# Mutating a minibinder against RaiA

The target is the ribosome-associated translation inhibitor RaiA from the Patescibacteria group.

Target sequence: MKINIKATNLELTEAIREYAEKKVSSLEKYFQESADDAVAYVEVAKTTMHHKQGDFFKAEVDINFHGQKYFAVCEKADLYASIDEAREQIERQLTAKKDKGDTMFRRGARSIKKMMKGLSDRNPFTSKY

Starting binder sequence: MKFEELFKLAEKIYRNLMELAKNEKERKLVRRVYEYMLREVAEFAGYDDEESFEDLKEEFLGIFYFMLKLLFGGDEEEVFELYEKFLED

Modelled complex:
Amino acid sequence: MKINIKATNLELTEAIREYAEKKVSSLEKYFQESADDAVAYVEVAKTTMHHKQGDFFKAEVDINFHGQKYFAVCEKADLYASIDEAREQIERQLTAKKDKGDTMFRRGARSIKKMMKGLSDRNPFTSKY
Amino acid sequence: MKFEELFKLAEKIYRNLMELAKNEKERKLVRRVYEYMLREVAEFAGYDDEESFEDLKEEFLGIFYFMLKLLFGGDEEEVFELYEKFLED
Repeated sequence: MKINIKATNLELTEAIREYAEKKVSSLEKYFQESADDAVAYVEVAKTTMHHKQGDFFKAEVDINFHGQKYFAVCEKADLYASIDEAREQIERQLTAKKDKGDTMFRRGARSIKKMMKGLSDRNPFTSKY
Repeated sequence: MKFEELFKLAEKIYRNLMELAKNEKERKLVRRVYEYMLREVAEFAGYDDEESFEDLKEEFLGIFYFMLKLLFGGDEEEVFELYEKFLED
């Protein structure tokens, strides 16, 4: 997976870069053998204009894979927590898609099994069709 | 018309699966699946209600997804992309 990181209104330290890369790279398993076809764009940002009230931090993750787009944005009082939540939101999108696929596959398999049994039971001599 | 919609769906599924079939064994399987779907549409015509229509439509879409995985052999994301493109007509 190619990971592009930018920072807005904060310094992109090596610690932040390594953490974001590690967290986003942990999603590679959902793309299996094709993970190198995925491109991630990550923005980390400080979003409050008033320092006296404490700062909020945005993490935005945008992953493009085979024409599919997975997008999450999270804003929390802690940048690392924002990165964690953004990654978790992408993971939920990926697993929901997999679960839907598994459901359709099982439904289709059941119908094919019924088809094979029905063809055996519906020979030309006994079919009412 | 629900009957016509189901018939058109079965035909569309057939055409898409035949484009993926790589040998005569797979083409024969796709033909058997198509014959099954057409038989189910004919039986539906006797009952023609909204619940039966939606159930059969979902069954046909499940069959299509199963056959995509069987014939295409790509990863989960690629199969799902083909499925979604099919839904868009």

The structures and binding effects described here, however plausible, are computed predictions rather than measurements.

## Step 1: Y65N

The starting binder is our first reference, the design against which a variant is judged. Its Tyr65, in helix 3, lies against Gly101, Met104 and Phe105 on a target helix. The predicted effect of Y65N on affinity is detrimental, and the mutation is dropped.

The variant has no reliable bound structure. Asparagine is small and polar, so it probably cannot cover this nonpolar patch as an aromatic ring does.

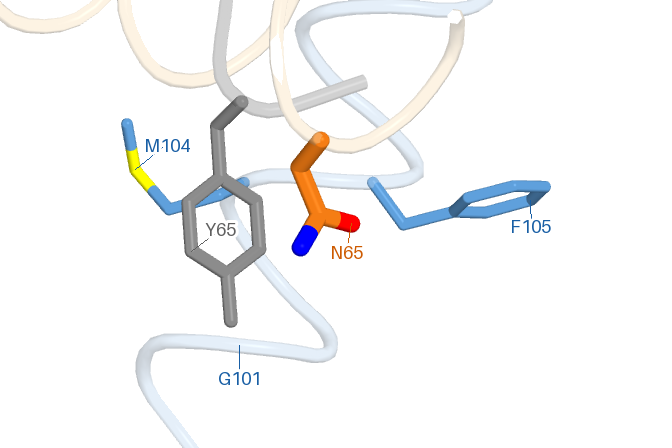
Y65N beside target Gly101, Met104 and Phe105, with the old side chain in gray, the new one in orange and target residues in blue. The close-ups each come from a single predicted structure, whose polar contacts are dashed; the description keeps to bonds found in a majority of the models.

## Step 2: I63L

Binder Ile63, also in helix 3, rests on target Ser111. Set against the reference, the I63L variant is predicted to bind more weakly, so isoleucine stays.

Again the placement of the binder is uncertain. Leucine has the same size as isoleucine but branches farther from the backbone, which suggests that shape matters here.

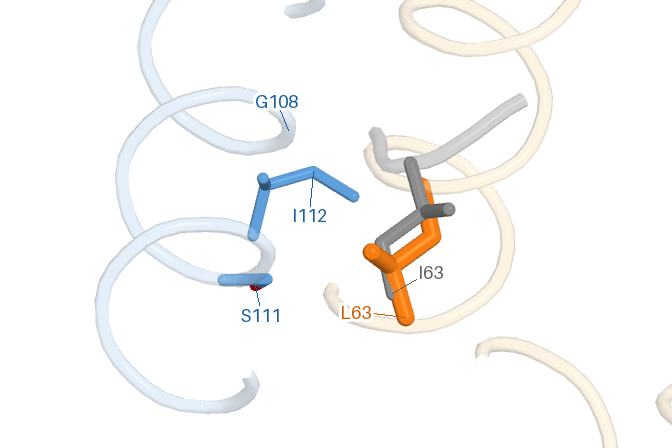
I63L with target Gly108, Ser111 and Ile112.

## Step 3: E59L

Glu59, in binder helix 3, touches and hydrogen-bonds to target Ser111 and forms a salt bridge with target Lys114. Carrying E59L, the binder is predicted to be severely impaired in binding, and the reference stands.

No dependable complex emerges. Leucine can neither accept a hydrogen bond nor pair with a charge, a likely reason for so large a loss.

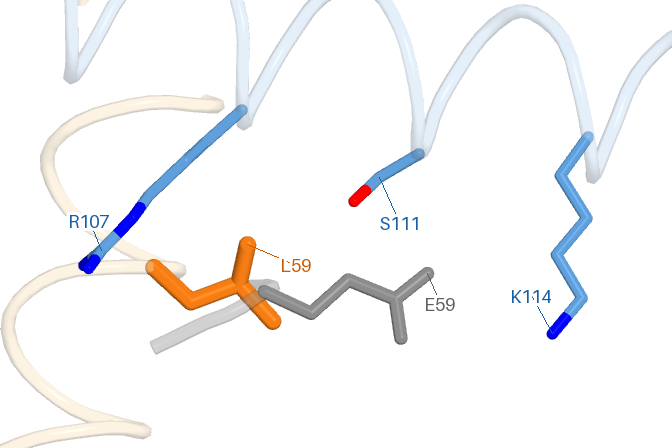
E59L with target Arg107, Ser111 and Lys114.

## Step 4: Y47R/E77M

Tyr47, in binder helix 2, has no persistent contact with the target. Glu77, in helix 4, lies against target Phe65 and Lys97, forming a salt bridge with the lysine and a hydrogen bond with target Tyr70. For this binder, Y47R/E77M is expected to help binding, and the variant becomes the reference.

Met77 gives up the polar bonds but nestles among target Phe65, Leu94 and Lys97, while binder Glu76 gains a salt bridge to target Lys98. Arg47 makes no lasting contact. The largely nonpolar site may suit methionine better than a charge, although the two mutations are not tested separately.

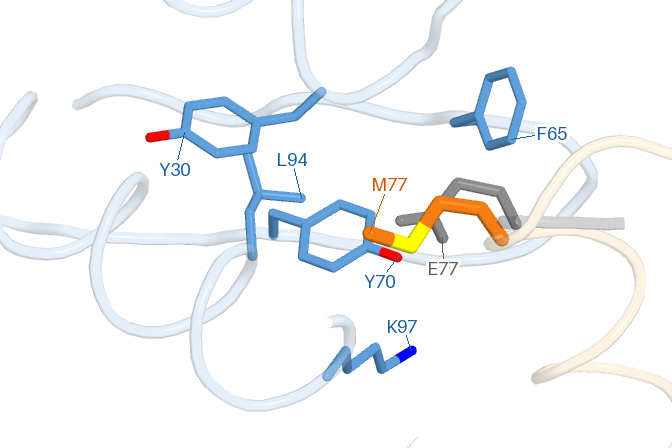
E77M with target Tyr30, Phe65, Tyr70, Leu94 and Lys97.

## Step 5: V33Y/Y65W

Both mutations enlarge a binder side chain. Val33, in helix 2, touches target Ile112 and Met115, and Tyr65 covers target Gly101, Met104 and Phe105. The V33Y/Y65W variant is predicted to be a much weaker binder than the reference and is discarded.

Its bound arrangement is too uncertain to interpret. Either larger ring could crowd the target helix, but the blame cannot be assigned.

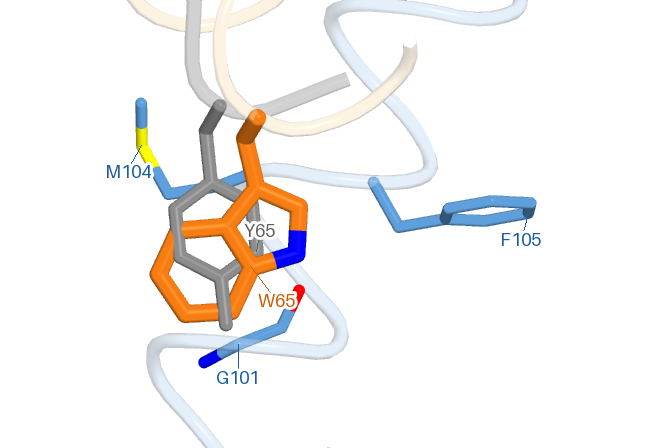
Y65W with target Gly101, Met104 and Phe105.

## Step 6: Y36M/F66L

Binder Tyr36, in helix 2, leans on target Met115. Binder Phe66, in helix 3, spans target Phe105, Gly108, Ala109 and Ile112. The computed effect of Y36M/F66L on affinity is unfavorable, so neither mutation is kept.

Met36 reaches target Ile112, Met115, Met116 and Leu119, and several other binder residues gain nonpolar contacts. However, Leu66 falls short of Ile112, binder Val33 leaves Met115, and binder Glu59 loses its hydrogen bond to target Ser111. The small glycine and alanine leave a hollow that a phenyl ring may fill better than leucine. Added contacts need not mean a better fit.

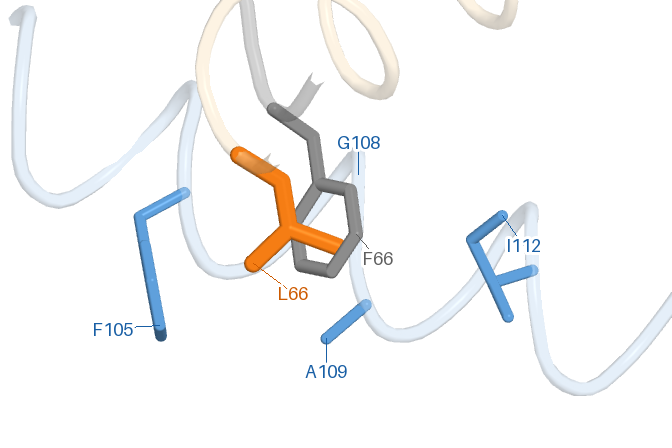
F66L with target Phe105, Gly108, Ala109 and Ile112.

## Step 7: G62V/Y65H

In binder helix 3, Gly62 only grazes target Met104 and Gly108, while Tyr65 occupies the patch around Phe105. Compared with the reference, the G62V/Y65H variant is expected to bind less tightly and is set aside.

His65 keeps the tyrosine's partners, and Val62 meets target Arg107 and Gly108, but the hydrogen bond from binder Glu59 to target Ser111 disappears. Valine may push the helices apart, or the smaller, more polar histidine may cover the patch less well.

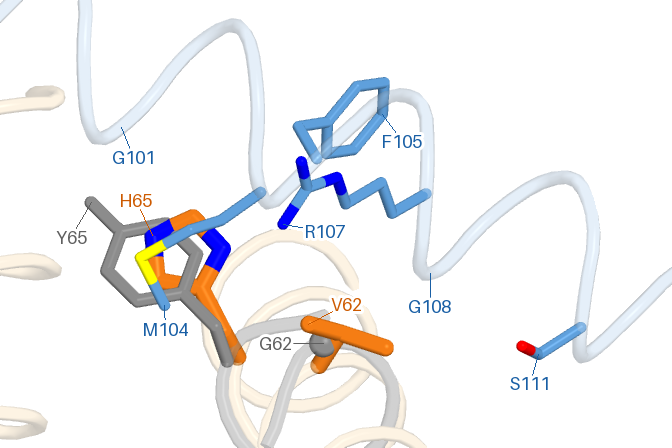
Y65H and G62V with target Gly101, Met104, Phe105, Arg107, Gly108 and Ser111.

## Step 8: E84R

Glu84, in binder helix 4, forms a salt bridge with target Lys97. With E84R reversing its charge, the binder is predicted to be impaired relative to the reference, so glutamate remains.

Arg84 merely brushes target Gln68, and binder Phe80 loses contact with target Gly101. The likely cost is an attraction to Lys97 exchanged for a positive charge in a lysine-rich neighborhood.

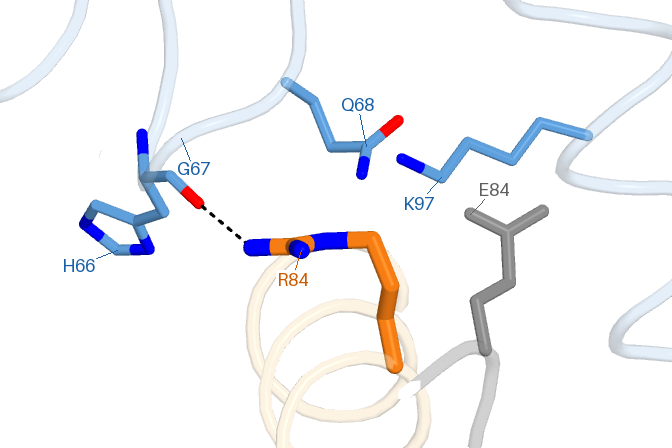
E84R with target His66, Gly67, Gln68 and Lys97.

## Step 9: F80M

Binder Phe80, in helix 4, sits against target Lys97, Lys100 and Gly101. F80M is predicted to help binding, and this variant is the new reference.

Met80 retains both lysines but not Gly101, and binder Asp75 gains a hydrogen bond to the backbone of target Glu33. A flexible methionine may settle along the hydrocarbon stems of the lysines more easily than a rigid ring.

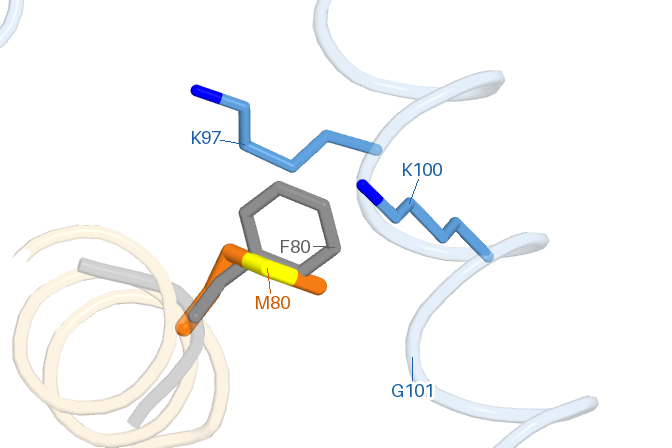
F80M with target Lys97, Lys100 and Gly101.

## Step 10: V33A/Y36W/L82V

Binder Val33 and Tyr36 both contact target Met115, whereas Leu82, in helix 4, has no regular partner on the target. The V33A/Y36W/L82V variant is modelled as a far weaker binder than the reference, and all three mutations are dropped.

Trp36 still rests on Met115, Ala33 hardly reaches it, and Val82 stays off the interface. Binder Glu76 adds contact with target Lys98, but hydrogen bonds vanish from binder Glu59 to target Ser111 and from binder Asp75 to the backbone of target Glu33 and Ser34. Such scattered losses suggest that the whole binder shifts, though no single mutation can be held responsible.

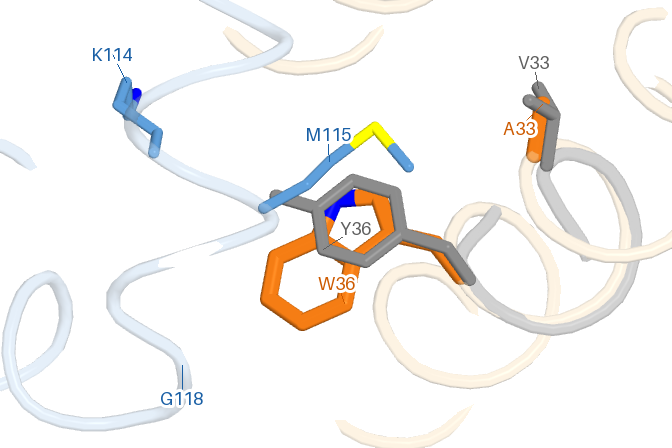
Y36W and V33A with target Lys114, Met115 and Gly118, the old binder being overlaid on the new pose.

## Step 11: D75N

Asp75 lies in the binder loop before helix 4. It touches target Gln32 and Glu33, close to the latter's negative charge, and hydrogen-bonds to Ser34 and to the backbone of Glu33 and Ser34. No appreciable effect of D75N on affinity is expected, and the reference is unchanged.

Asn75 keeps the Gln32 contact and a bond to Ser34 but loses the backbone bonds. Binder Met77 trades target Tyr70 for Leu94. Relief of charge repulsion may roughly offset the lost bonds.

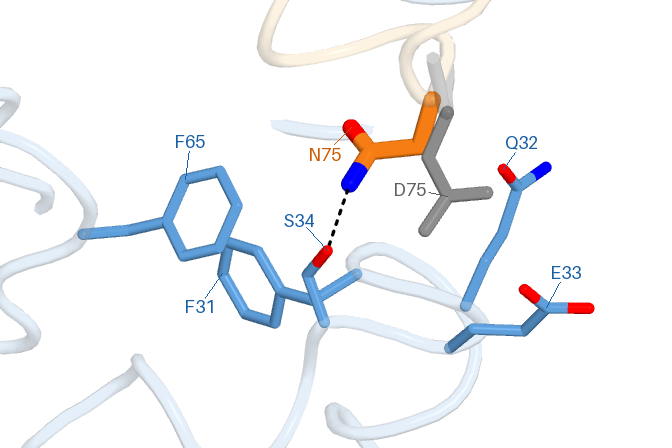
D75N with target Phe31, Gln32, Glu33, Ser34 and Phe65.

## Step 12: E84G

This mutation removes the side chain of binder Glu84, which still pairs with target Lys97. The E84G variant is predicted to bind more weakly than the reference and is not retained.

Gly84 has no stable target contact. The backbone of binder Asp55 gains a hydrogen bond to target Arg107, while binder Asp75 loses its bond to the backbone of target Glu33. The missing salt bridge probably matters, and glycine also tends to destabilize helices.

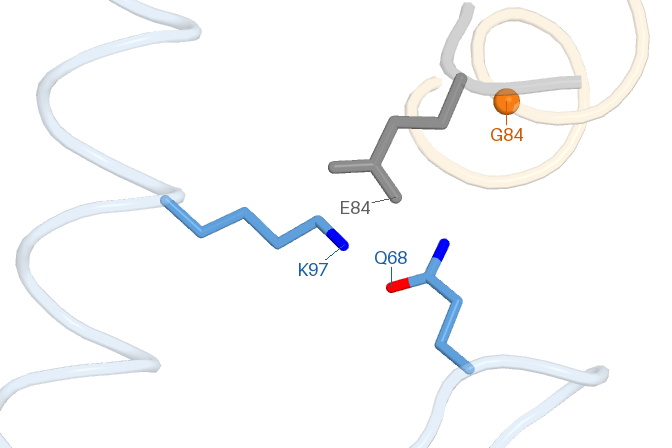
E84G with target Gln68 and Lys97.

## Step 13: E76L/M80Y/E81L

All three positions lie in binder helix 4. Glu76 forms a salt bridge with target Lys98 and a backbone hydrogen bond with Gln32, though it sits near the like-charged Asp102. Met80 lies along target Lys97 and Lys100, and Glu81 touches target His66 and Gln68, hydrogen-bonding to the histidine. Carrying E76L/M80Y/E81L, the binder is expected to lose affinity, so the reference holds.

Tyr80 keeps both lysines and adds a hydrogen bond to Lys100. Leu76 scarcely meets the target, and Leu81 keeps its neighbors without the hydrogen bond. Binder Asp75 also loses its bonds to the target backbone, and Met77 leaves target Phe31. The lost polar interactions plausibly outweigh the gain, although the ring at position 80 could also contribute.

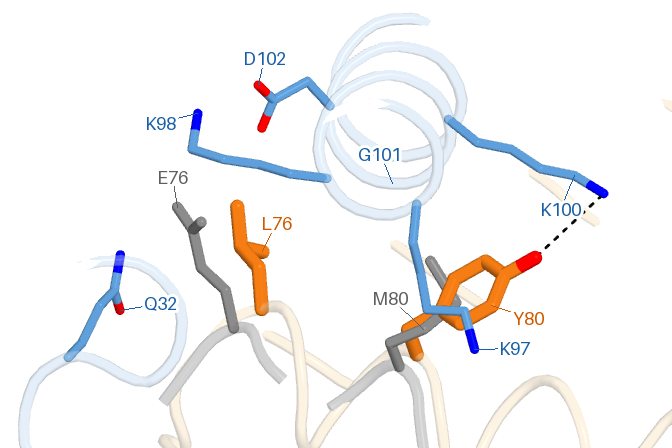
M80Y and E76L with target Gln32, Lys97, Lys98, Lys100, Gly101 and Asp102.

## Step 14: E78D

Glu78, in binder helix 4, hydrogen-bonds to target Ser34, touches Phe65 and His66, and lies near the negative charge of target Asp37. For this binder, E78D is predicted to aid binding, and the variant takes over as the reference.

The shorter Asp78 hydrogen-bonds to target His66 and Gln68 and is no longer close to Asp37. Binder Met77 gains contact with target Leu94, and binder Glu81 pairs with target Lys97. Binder Asp75 loses its bonds to the target backbone, and Glu58 its packing against target Arg107. Removing one methylene group appears to give the carboxylate better partners and less repulsion.

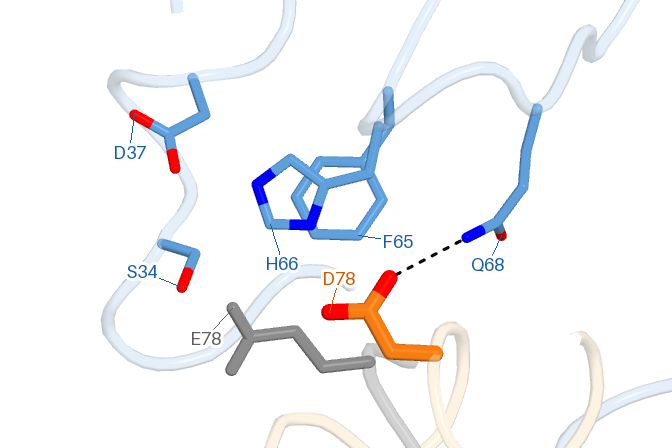
E78D with target Ser34, Asp37, Phe65, His66 and Gln68.

## Step 15: R32M/D75N/M77Y

Binder Arg32, in helix 2, only skims target Met115. Binder Asp75 touches target Gln32 and bonds to Ser34, and binder Met77 sits among target Phe65, Leu94, Lys97 and Lys98. The R32M/D75N/M77Y variant is predicted to be a stronger binder than the reference and replaces it.

Met32 lies against target Met115 and Leu119. Asn75 touches target Phe65 and hydrogen-bonds to the backbone of Phe31. Tyr77 contacts target Tyr30, Phe65, Leu94 and Lys97 and bonds to the Leu94 backbone, while binder Glu76 loses its bond to target Gln32. Better nonpolar coverage at both ends of the interface is a plausible explanation. D75N alone made no predicted difference earlier, but it may act differently beside tyrosine, so the credit remains shared.

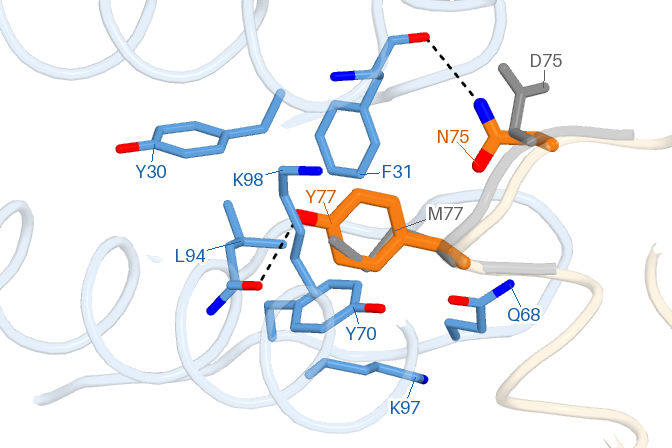
M77Y and D75N with target Tyr30, Phe31, Gln68, Tyr70, Leu94, Lys97 and Lys98.

## Step 16: L68A/Y77I

Binder Leu68, in helix 3, makes no sustained target contact, while Tyr77 fills the site bounded by target Tyr30, Phe65, Leu94 and Lys97. The modelled effect of L68A/Y77I on affinity is detrimental, and the reference is kept.

Ile77 reaches only Phe65 and Lys97 and cannot make the tyrosine's hydrogen bond. The site seems to need reach as well as nonpolar character. Ala68 also stays clear of the target, but it could loosen the binder's own core.

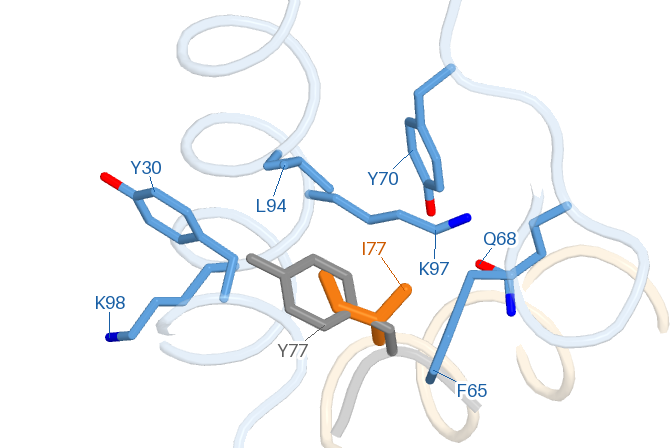
Y77I with target Tyr30, Phe65, Gln68, Tyr70, Leu94, Lys97 and Lys98.

## Step 17: N75L

Binder Asn75 bonds to the backbone of target Phe31 and touches Phe65. Next to the reference, the N75L variant is predicted to bind much more weakly, so asparagine stays.

Leu75 rests on target Glu33 instead, and binder Tyr77 loses target Tyr30 and Leu94, including its hydrogen bond. A small polar residue in this loop, whether aspartate or asparagine, probably anchors the start of helix 4 in a way leucine cannot.

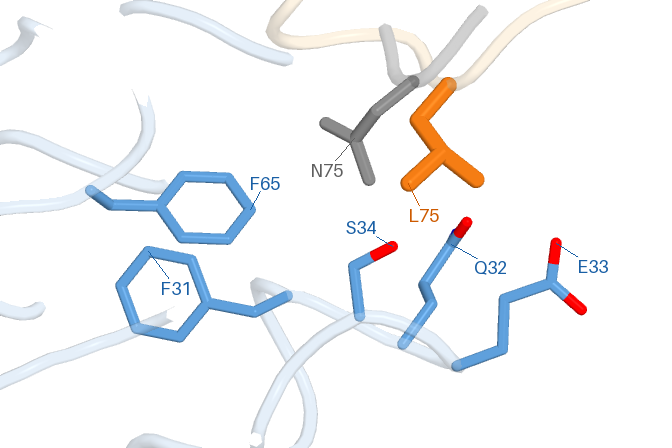
N75L with target Phe31, Gln32, Glu33, Ser34 and Phe65.

## Step 18: E84S

In the current reference, binder Glu84 only brushes target Lys97 and Lys100. Carrying E84S, the binder is expected to be essentially unchanged in binding, and the mutation is not adopted.

Ser84 has no lasting target contact, and binder Tyr36 gains one with target Lys114. Unlike the earlier mutations at position 84, this one removes no salt bridge, since binder Glu81 now pairs with Lys97. That may explain why it is tolerated.

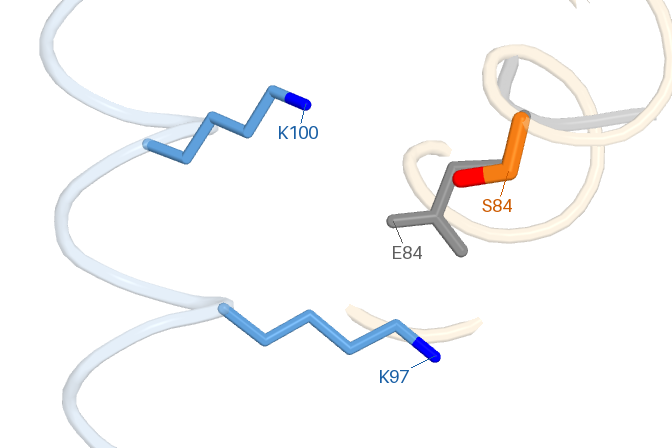
E84S with target Lys97 and Lys100.

## The resulting design

The best design is the reference from step 15, which carries R32M/Y47R/D75N/E77Y/E78D/F80M relative to the start. It is predicted to bind far better than the starting binder, with a confidently modelled interface.

Final binder sequence: MKFEELFKLAEKIYRNLMELAKNEKERKLVRMVYEYMLREVAEFAGRDDEESFEDLKEEFLGIFYFMLKLLFGGNEYDVMELYEKFLED

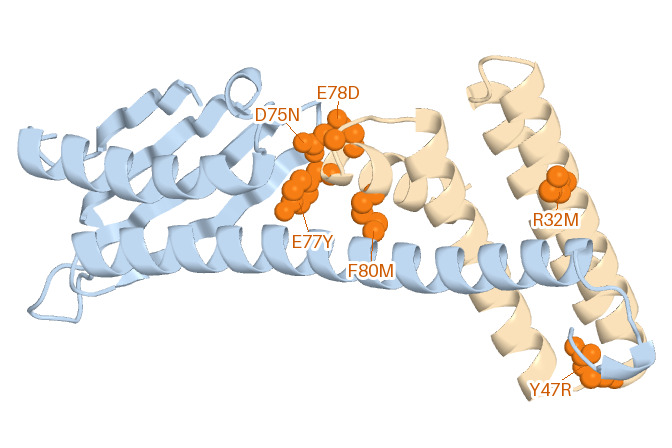
The whole final complex, with the target in pale blue, the binder in pale orange and side chains that differ from the start as orange spheres.

## What RaiA asks of a binder

Along the target helix from Gly101 to Leu119, the predictions favor closely fitted nonpolar side chains. Binder Tyr65 and Phe66 cover the surface around target Phe105, Ile63 rests on Ser111, and Met32, Val33 and Tyr36 gather around Met115. Polar partners flank this strip, with binder Glu59 engaging target Ser111 and Lys114, and Glu58 pairing with Arg107.

Around target Phe65, Leu94 and Lys97, the predictions favor a long, largely nonpolar residue at binder position 77, with tyrosine in the best design, and a flexible methionine at 80. They also favor a small hydrogen-bonding residue at 75, aspartate at 78 for target His66 and Gln68, and acidic residues such as Glu76 and Glu81 facing target Lys98 and Lys97.

The changes to avoid, on these predictions, are leucine in place of the polar anchors at 59 and 75, reshaping Ile63, shrinking Tyr65, and arginine or glycine at 84 while its glutamate pairs with Lys97. Bulkier rings at 33, 36 and 65, and smaller side chains at 66 and 77, also call for caution, although they appear only in combination with other mutations.